The target is an anti-sigma factor antagonist from Pelagibacter.

Target sequence: MSYPEKTENDVLIITANGEIDLENSGGLREQIASALDANTAVSIIMSDVAYIDSSGVAALIESKQRAGEGGKEFKIIKPSEAVLSVIKLAKLDSFFDIEN

Starting nanobody, numbered sequentially along the chain: QVQLVESGGGLVQAGGSLRLSCAASGNIYSLNVMGWYRQTPGSQRELVATIVNFRSPAAGNTNYVDSVKGRFTISGDNAKNTVYLQMSSLKPEDTAVYYCNLVNLGGRRGEIYDYWGQGTQVTVSS

Predicted starting complex, target first:
């Protein structure tokens, strides 16, 4: 399954929701990878993400690294408290490009 | 468990250089974040630099606090589970205890494990 996508101002925006864990983090990683292949800028809105674990964080790390390899932009937009807390616990809050 | 051993601190004149090393041993996951933090008395630890270790060291795996950009370089040797902080153009305000940190990511239940070294003193005299 994939999250909704929409293009605004030349940015491909993915709107994530629910829980992101081992069951679906691979699908998220693949969706972002495909978006980065076809676009120069991708953002993920995470305001409706109720839970994320280290497997979800790993997918976000891979996405940032893939964007960097291609000279492309990857942003996290409006992360929920749950998402932001886990990113901070992982010491990645300065690694990601986060827009509140 | 994970042990972190820092080395390379000391006294140096302003404008000088030091190289810190942090050797990690124990159960280190293939996806981990290592970094350097510093602390002066009465303050909280502050980020200096991080490096994300995952698969291959792609561009953009490092991050720096603005005050050290262009002067400090973090690098890693994955074969040795070691990270380095090359500090150049040192200033008195860089004086602090420097701590190594490692975060293991990708535990089976999604756990995140966080480890700290005991710190090494860096003193920059004017």
């Amino acid at each position: 399954m994939s999250y909704p996508e929409k293009t605004e101002n030349d940015v491909l925006i993915i709107t994530a929701n629910g829980e992101i864990d081992l069951e679906n983090s691979g699908g998220l990683r693949e969706q972002i990878a495909s978006a980065l292949d076809a676009n120069t800028a991708v953002s993920i809105i995470m305001s409706d993400v109720a839970y994320i674990d280290s497997s979800g964080v790993a997918a976000l790390i891979e996405s940032k690294q893939r964007a960097g390899e291609g000279g492309k932009e990857f942003k996290i937009i409006k992360p929920s408290e749950a998402v932001l807390s886990v990113i901070k616990l992982a010491k990645l809050d300065s690694f990601f490009d986060i827009e509140n | 468990q994970v042990q972190l051993v820092e080395s390379g601190g000391g006294l140096v004149q302003a404008g000088g250089s030091l190289r810190l090393s942090c050797a990690a041993s124990g159960n280190i996951y293939s996806l981990n974040v290592m970094g350097w933090y510093r602390q002066t008395p009465g303050s909280q630890r502050e980020l200096v630099a991080t490096i994300v270790n995952f698969r291959s060291p792609a561009a953009g795996n490092t991050n720096y606090v603005d005050s050290v950009k262009g002067r400090f370089t973090i690098s890693g040797d994955n074969a040795k589970n070691t990270v380095y902080l090359q500090m150049s153009s040192l200033k008195p305000e860089d004086t602090a205890v420097y701590y190594c940190n490692l975060v293991n990511l990708g535990g089976r239940r999604g756990e995140i494990y966080d480890y700290w070294g005991q710190g090494t003193q860096v003193t920059v005299s004017s």

None of these binders has been made or tested, so all structures and outcomes are predictions.

Problem: How does a variant with leucine in place of Tyr29 and glutamate in place of Asp114 stack up against the starting nanobody?

Solution: Predicted binding is roughly level, so the starting design remains the current lead. Neither residue at binder position 29 holds a steady contact, and Glu114 keeps the salt bridge that aspartate makes with target Lys91.

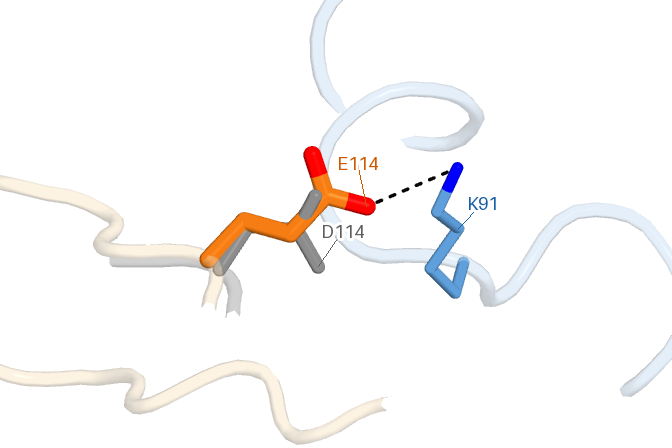
Glutamate in place of Asp114 beside target Lys91, with the old side chain gray, the new one orange and the target blue. Throughout, dashed lines are the polar contacts of just the one model drawn; the description keeps to bonds found in a majority of the models.

Problem: If the binder carries aspartate in place of Val33 and serine in place of Gly107, does binding get stronger?

Solution: No, it is predicted to weaken sharply. Binder Val33 rests against target Leu92, while Gly107 only grazes target Ser54. The variant cannot be placed reliably, but burying a charge against leucine is a plausible cost.

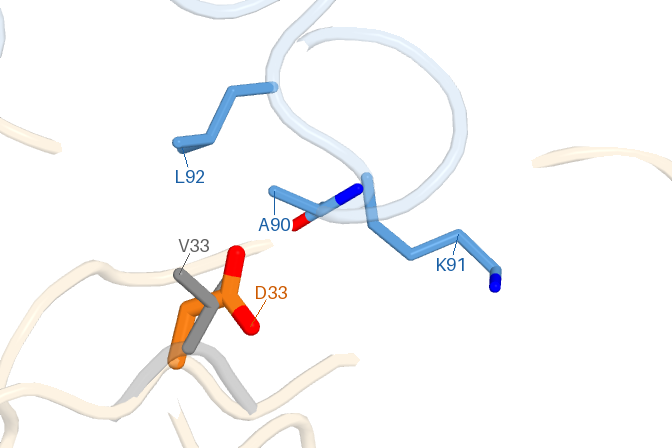
Aspartate in place of Val33, overlaid on the earlier pose near target Ala90, Lys91 and Leu92.

Problem: What happens to binding with arginine in place of the binder's Ala58 and serine in place of Gly110?

Solution: Predicted binding increases, and this variant becomes the current lead. Where alanine merely touches target Glu69, Arg58 forms a salt bridge. Ser110 gives up glycine's backbone hydrogen bonds to target Ser54, and other contacts shift. The charge pair may help, though its effect is not isolated.

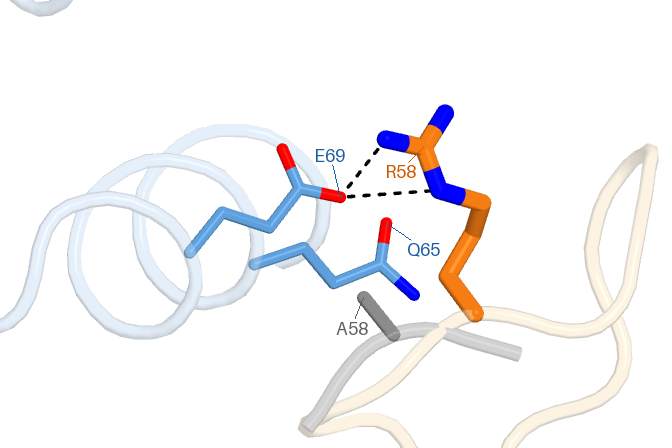
Arginine in place of Ala58, with target Gln65 and Glu69.

Problem: Would lysine in place of Thr50 and leucine in place of Ile112 improve on the current lead?

Solution: No, the prediction is a major setback. Binder Thr50 hardly reaches the target, whereas Lys50 hydrogen-bonds to target Ser94 and the backbone of Lys91. Leu112 keeps isoleucine's contact with target Leu89 and adds Ala90. These apparent gains do not explain the loss.

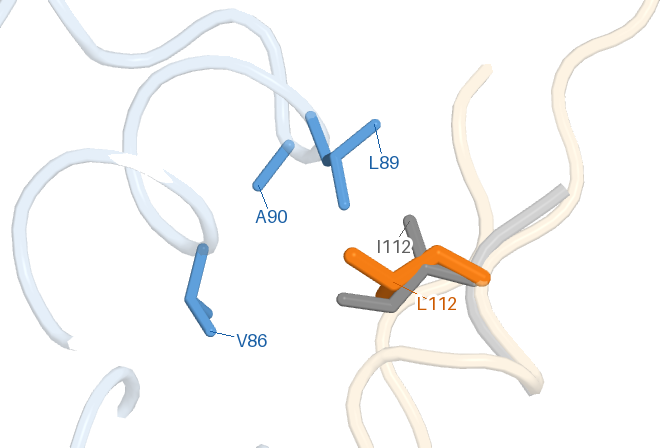
Leucine in place of Ile112, with target Val86, Leu89 and Ala90.

Problem: Good or bad for binding: isoleucine in place of Phe54 and tryptophan in place of Arg58?

Solution: Neither, by prediction, so the lead stays. Binder Ile54 covers target Ala58 and Glu62 as phenylalanine does, while Trp58 loses the salt bridge to target Glu69. That bridge seems dispensable, unless isoleucine compensates.

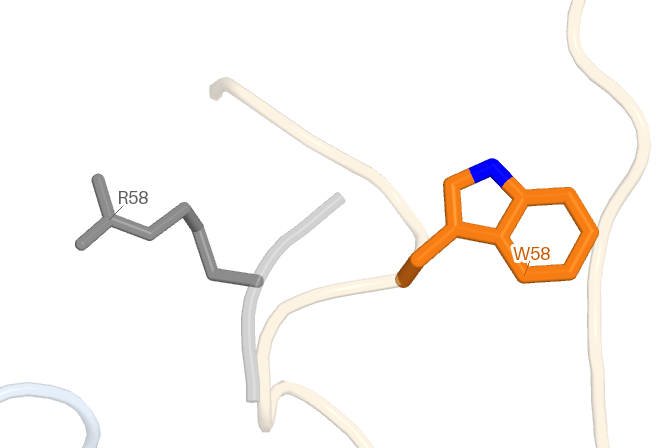
Tryptophan in place of Arg58, with the old binder overlaid on the new pose and no target residue near enough to draw.

Problem: How do isoleucine in place of Val33 and arginine in place of Val103 change binding?

Solution: They severely erode predicted binding. In the lead, Val33 meets target Leu92, and Val103 meets target Ala90 and Lys91. No trustworthy arrangement emerges for the variant, perhaps because this patch lacks room for larger side chains.

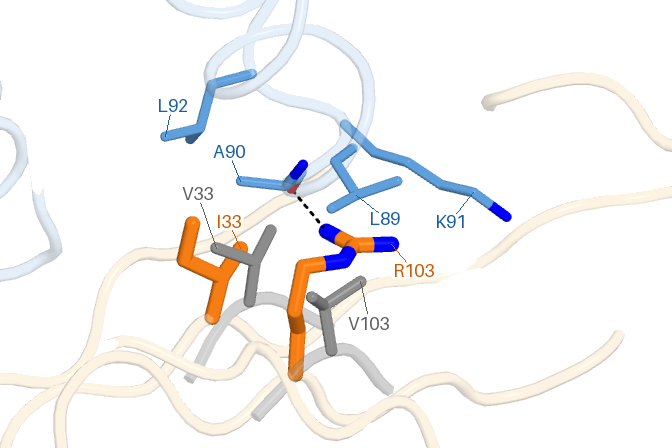
Arginine in place of Val103 and isoleucine in place of Val33, with target Leu89 through Leu92.

Problem: How does a variant with glutamate in place of Leu31, aspartate in place of Val33 and asparagine in place of Phe54 compare with the current lead?

Solution: It falls far behind in predicted binding, and its position on the target is uncertain. Binder Leu31 makes only glancing contacts, but Val33 covers target Leu92 and Phe54 covers target Ala58 and Glu62. Making all three polar probably sacrifices hydrophobic packing.

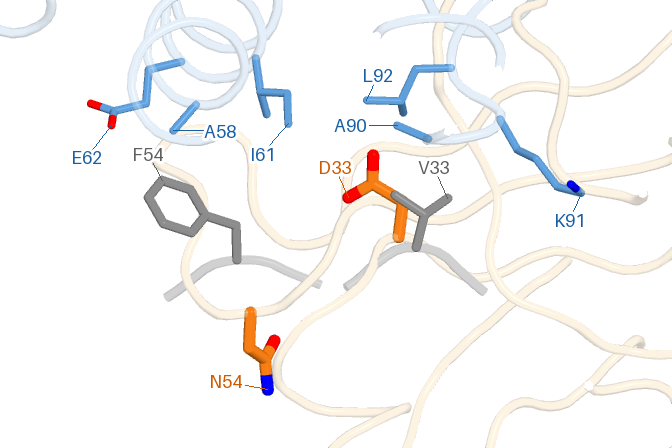
Aspartate in place of Val33 and asparagine in place of Phe54, overlaid on the earlier pose near target Ala58, Glu62 and Leu92.

Problem: With phenylalanine in place of Val33 and tyrosine in place of both Arg58 and Val103, does the binder hold more tightly?

Solution: No, it is expected to hold far more weakly, and no dependable complex is found. Since an earlier variant tolerates losing Arg58, suspicion falls on the two rings replacing valines against target Ala90 through Leu92.

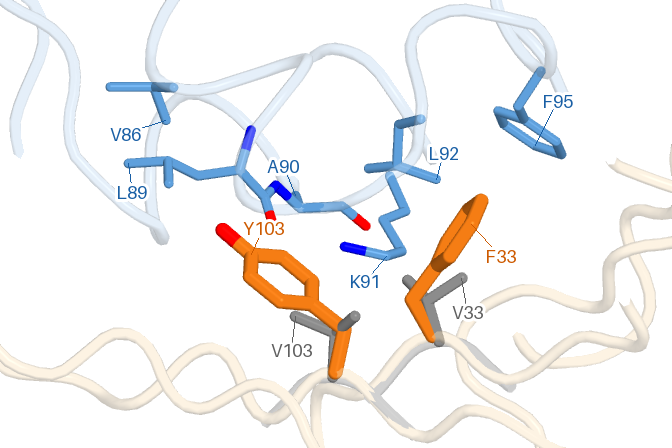
Phenylalanine in place of Val33 and tyrosine in place of Val103, overlaid on the earlier pose near target Ala90, Lys91 and Leu92.

Problem: Suppose we introduce tyrosine in place of Phe54 and serine in place of Asp114. What happens to binding?

Solution: Computed binding increases, and both replacements join the current lead. Binder Tyr54 keeps the ring's packing against target Ala58 and Glu62 and adds a hydrogen bond to Glu62, a natural partner for a hydroxyl. Ser114 surrenders the salt bridge to target Lys91, which therefore appears unnecessary.

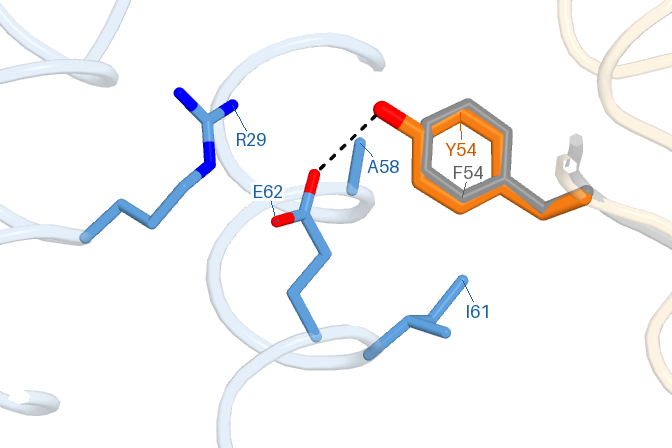
Tyrosine in place of Phe54, with target Arg29, Ala58, Ile61 and Glu62.

Problem: Would switching to isoleucine in place of Leu105 and leucine in place of Ser114 be an improvement?

Solution: No, it is a large predicted setback. Binder Ile105 keeps target Ala90 and adds Ser54, and Leu114 leans on target Lys91, which serine scarcely reaches. However, binder Gly106 and Gly107 lose their backbone hydrogen bonds to Ser54, which may outweigh the added packing.

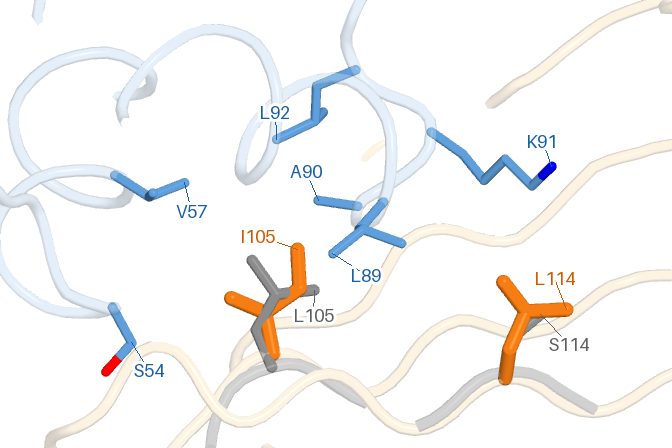
Isoleucine in place of Leu105 and leucine in place of Ser114, with target Ser54, Ala90 and Lys91.

Problem: Is tryptophan in place of Val52, together with serine in place of Gly107, good or bad for binding?

Solution: Very bad, as modelled. In the lead, Val52 nestles against target Ile61 and Phe95, and Gly107 bonds to the backbone of target Ser54. Tryptophan may be too bulky, although the variant's placement is too uncertain to tell.

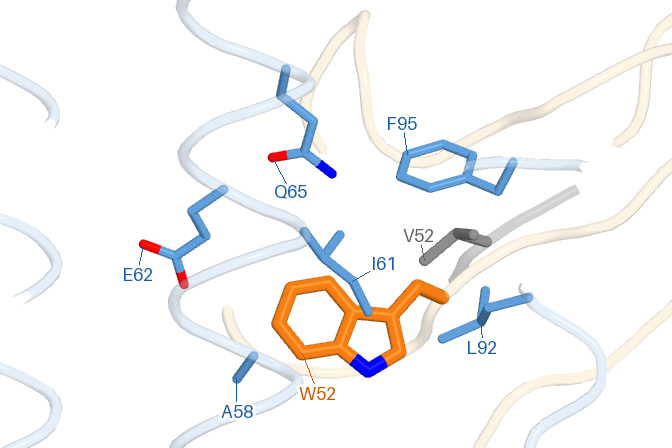
Tryptophan in place of Val52, with target Ile61, Leu92 and Phe95.

Problem: Briefly, what do tyrosine in place of Leu105 and leucine in place of Gly106 do to binding?

Solution: They greatly reduce predicted binding. Binder position 105 leaves target Ala90 for Ser54, Val57 and Val86, hydrogen-bonding to the Ser54 backbone. Leu106 loses glycine's bond to that serine, and binder Asn63 lets go of target Ser94 and Phe95. The larger residues may unsettle the wider interface.

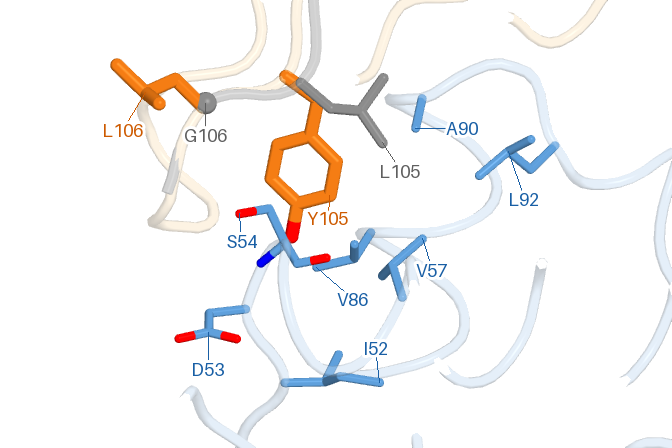
Tyrosine in place of Leu105 and leucine in place of Gly106, with target Ser54, Val57, Val86 and Ala90.

Problem: Where does a variant with tyrosine in place of Gly107 and lysine in place of Ser114 stand against the current lead?

Solution: Behind it in predicted binding. Binder Tyr107 keeps the backbone bond to target Ser54, touches Leu22 and hydrogen-bonds to Asp53. Lys114 reaches target Leu89 but brings a positive charge close to target Lys91, and that repulsion may outweigh the gains.

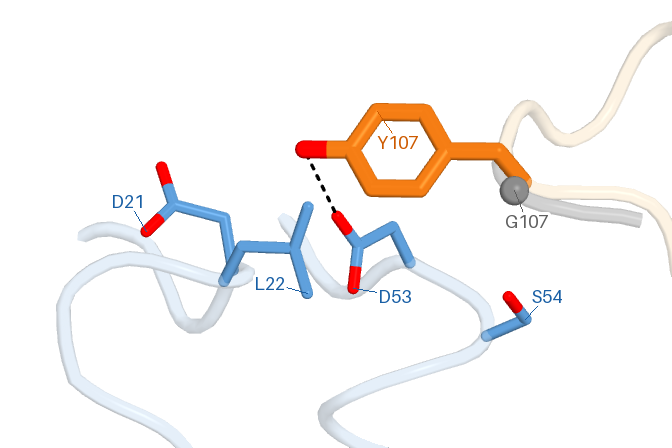
Tyrosine in place of Gly107, with target Asp21, Leu22, Asp53 and Ser54.

Problem: If the binder has aspartate in place of Thr50 and lysine in place of Arg55, does its grip strengthen?

Solution: No, the modelled grip weakens greatly, with no clear binding geometry. In the lead, Thr50 brushes target Lys91 and Arg55 forms a salt bridge with target Glu62. Both new charges look compatible with those neighbours, so the contacts leave this result unexplained.

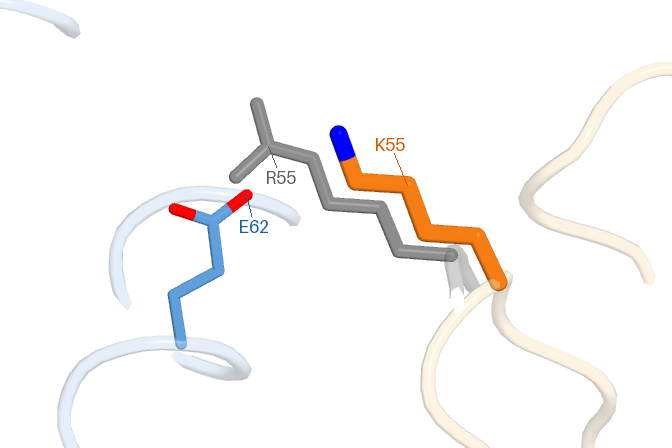
Lysine in place of Arg55, with target Glu62.

Problem: What becomes of binding with glutamine in place of Tyr54 and tryptophan in place of Asn101?

Solution: It decreases steeply in the prediction, and the complex cannot be modelled with confidence. Glutamine removes the ring lying against target Ala58 and Glu62, while tryptophan may crowd target Lys91, which binder Asn101 already touches. Either could be responsible.

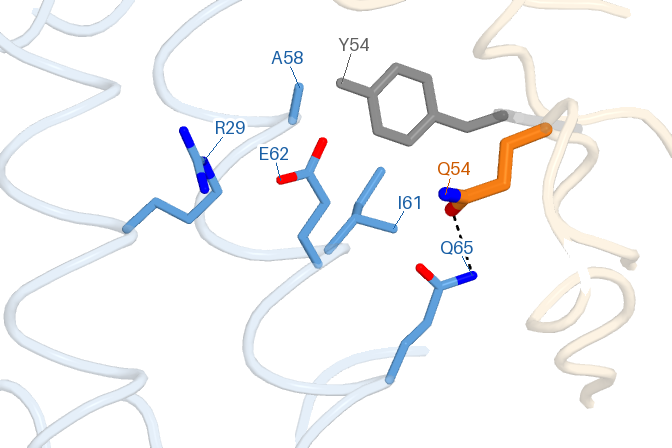
Glutamine in place of Tyr54, with target Ala58, Ile61, Glu62 and Gln65.

Problem: Would alanine in place of Leu31, serine in place of Arg55 and phenylalanine in place of Leu105 make a better lead?

Solution: No, predicted binding suffers badly. Binder Ala31 loses leucine's faint contacts, Ser55 loses the salt bridge to target Glu62, and position 105 moves from target Ala90 to Ile61. Hydrogen bonds from binder Tyr54 and Gly107 also vanish, suggesting poorer anchoring at target Glu62 and Ser54.

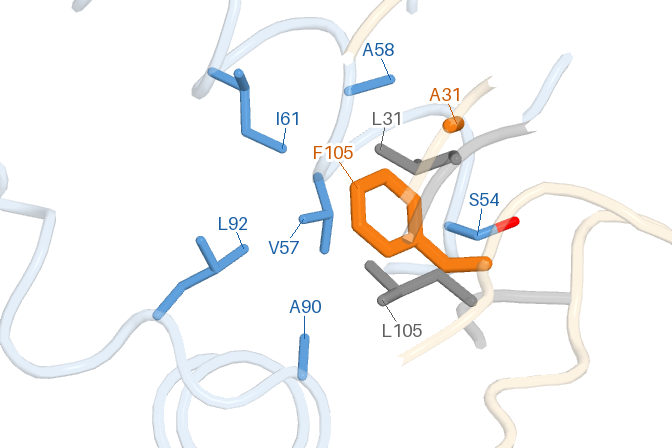
Phenylalanine in place of Leu105 and alanine in place of Leu31, with target Ser54, Ala58, Ile61 and Ala90.

Problem: Good or bad: tyrosine in place of Val52, serine in place of Ala59 and threonine in place of Arg108?

Solution: Very bad for computed binding. Binder positions 59 and 108 only skim the target before and after. Tyr52 keeps target Ile61 but loses Phe95, and binder Tyr54 parts from target Glu62. Again, a large ring at 52 seems a poor fit.

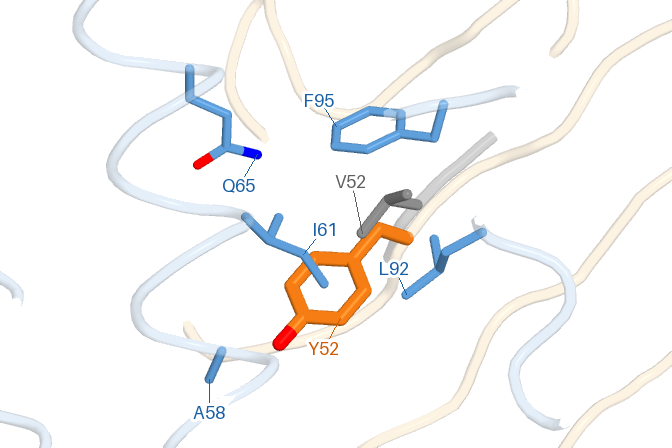
Tyrosine in place of Val52, with target Ile61, Leu92 and Phe95.

Problem: How do aspartate in place of Gly106, threonine in place of Gly107 and glycine in place of Ser110 affect binding?

Solution: They boost predicted binding, making this variant the current lead. Binder Asp106 keeps the backbone hydrogen bond to target Ser54, and Thr107 trades its own for packing against target Ser55. The restored Gly110 grazes target Asp53 and Ser54. Binder Leu31 regains target Ala58 and Ile61, while binder Val52, Tyr54 and Leu105 shed some packing. The CDR3 loop may settle more favorably, but no single replacement can be credited.

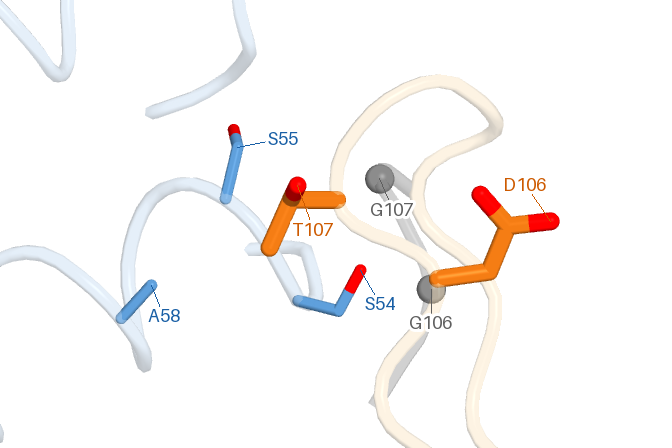
Threonine in place of Gly107 and aspartate in place of Gly106, with the old binder overlaid on the new pose near target Ser54, Ser55 and Ala58.

This last variant is the best overall, carrying Tyr54, Arg58, Asp106, Thr107 and Ser114. It is predicted to bind far better than the start, through a confidently modelled interface.

Final sequence: QVQLVESGGGLVQAGGSLRLSCAASGNIYSLNVMGWYRQTPGSQRELVATIVNYRSPRAGNTNYVDSVKGRFTISGDNAKNTVYLQMSSLKPEDTAVYYCNLVNLDTRRGEIYSYWGQGTQVTVSS

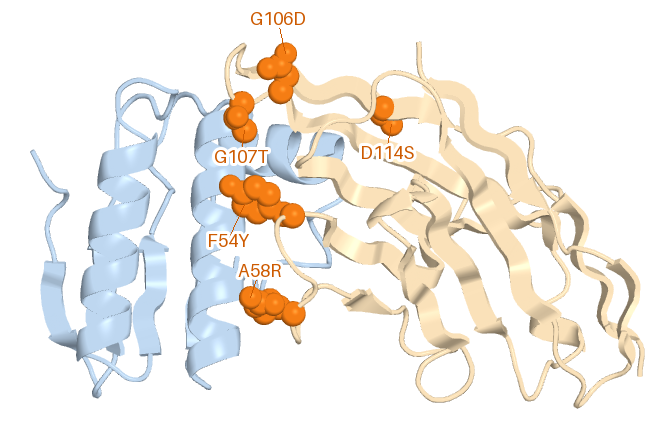
The final complex, with the target pale blue, the binder pale orange and side chains that differ from the start as orange spheres.

The predictions favor compact hydrophobic side chains against the target's stretch from Leu89 to Phe95: binder Val33 on Leu92, Val52 on Phe95, Val103 on Ala90 and Lys91, and Ile112 on Leu89 and Ala90. The binder's framework helps, with Tyr37 and Trp116 against target Lys91 and Asn63 bonded to target Ser94. Along the target's helix from Ser54 to Glu69, they favor leucines at binder positions 31 and 105, a tyrosine at 54 that bonds to Glu62, and a CDR3 backbone that bonds to Ser54. Binder Arg55 seems worth keeping, while Arg58 suits target Glu69 but appears replaceable.

Designs fare worse with charge or extra bulk at binder positions 33 and 103, aromatic rings at 52 or 105, or lysine at 114 near target Lys91. Each of these replacements comes with others, so the warnings remain inferences.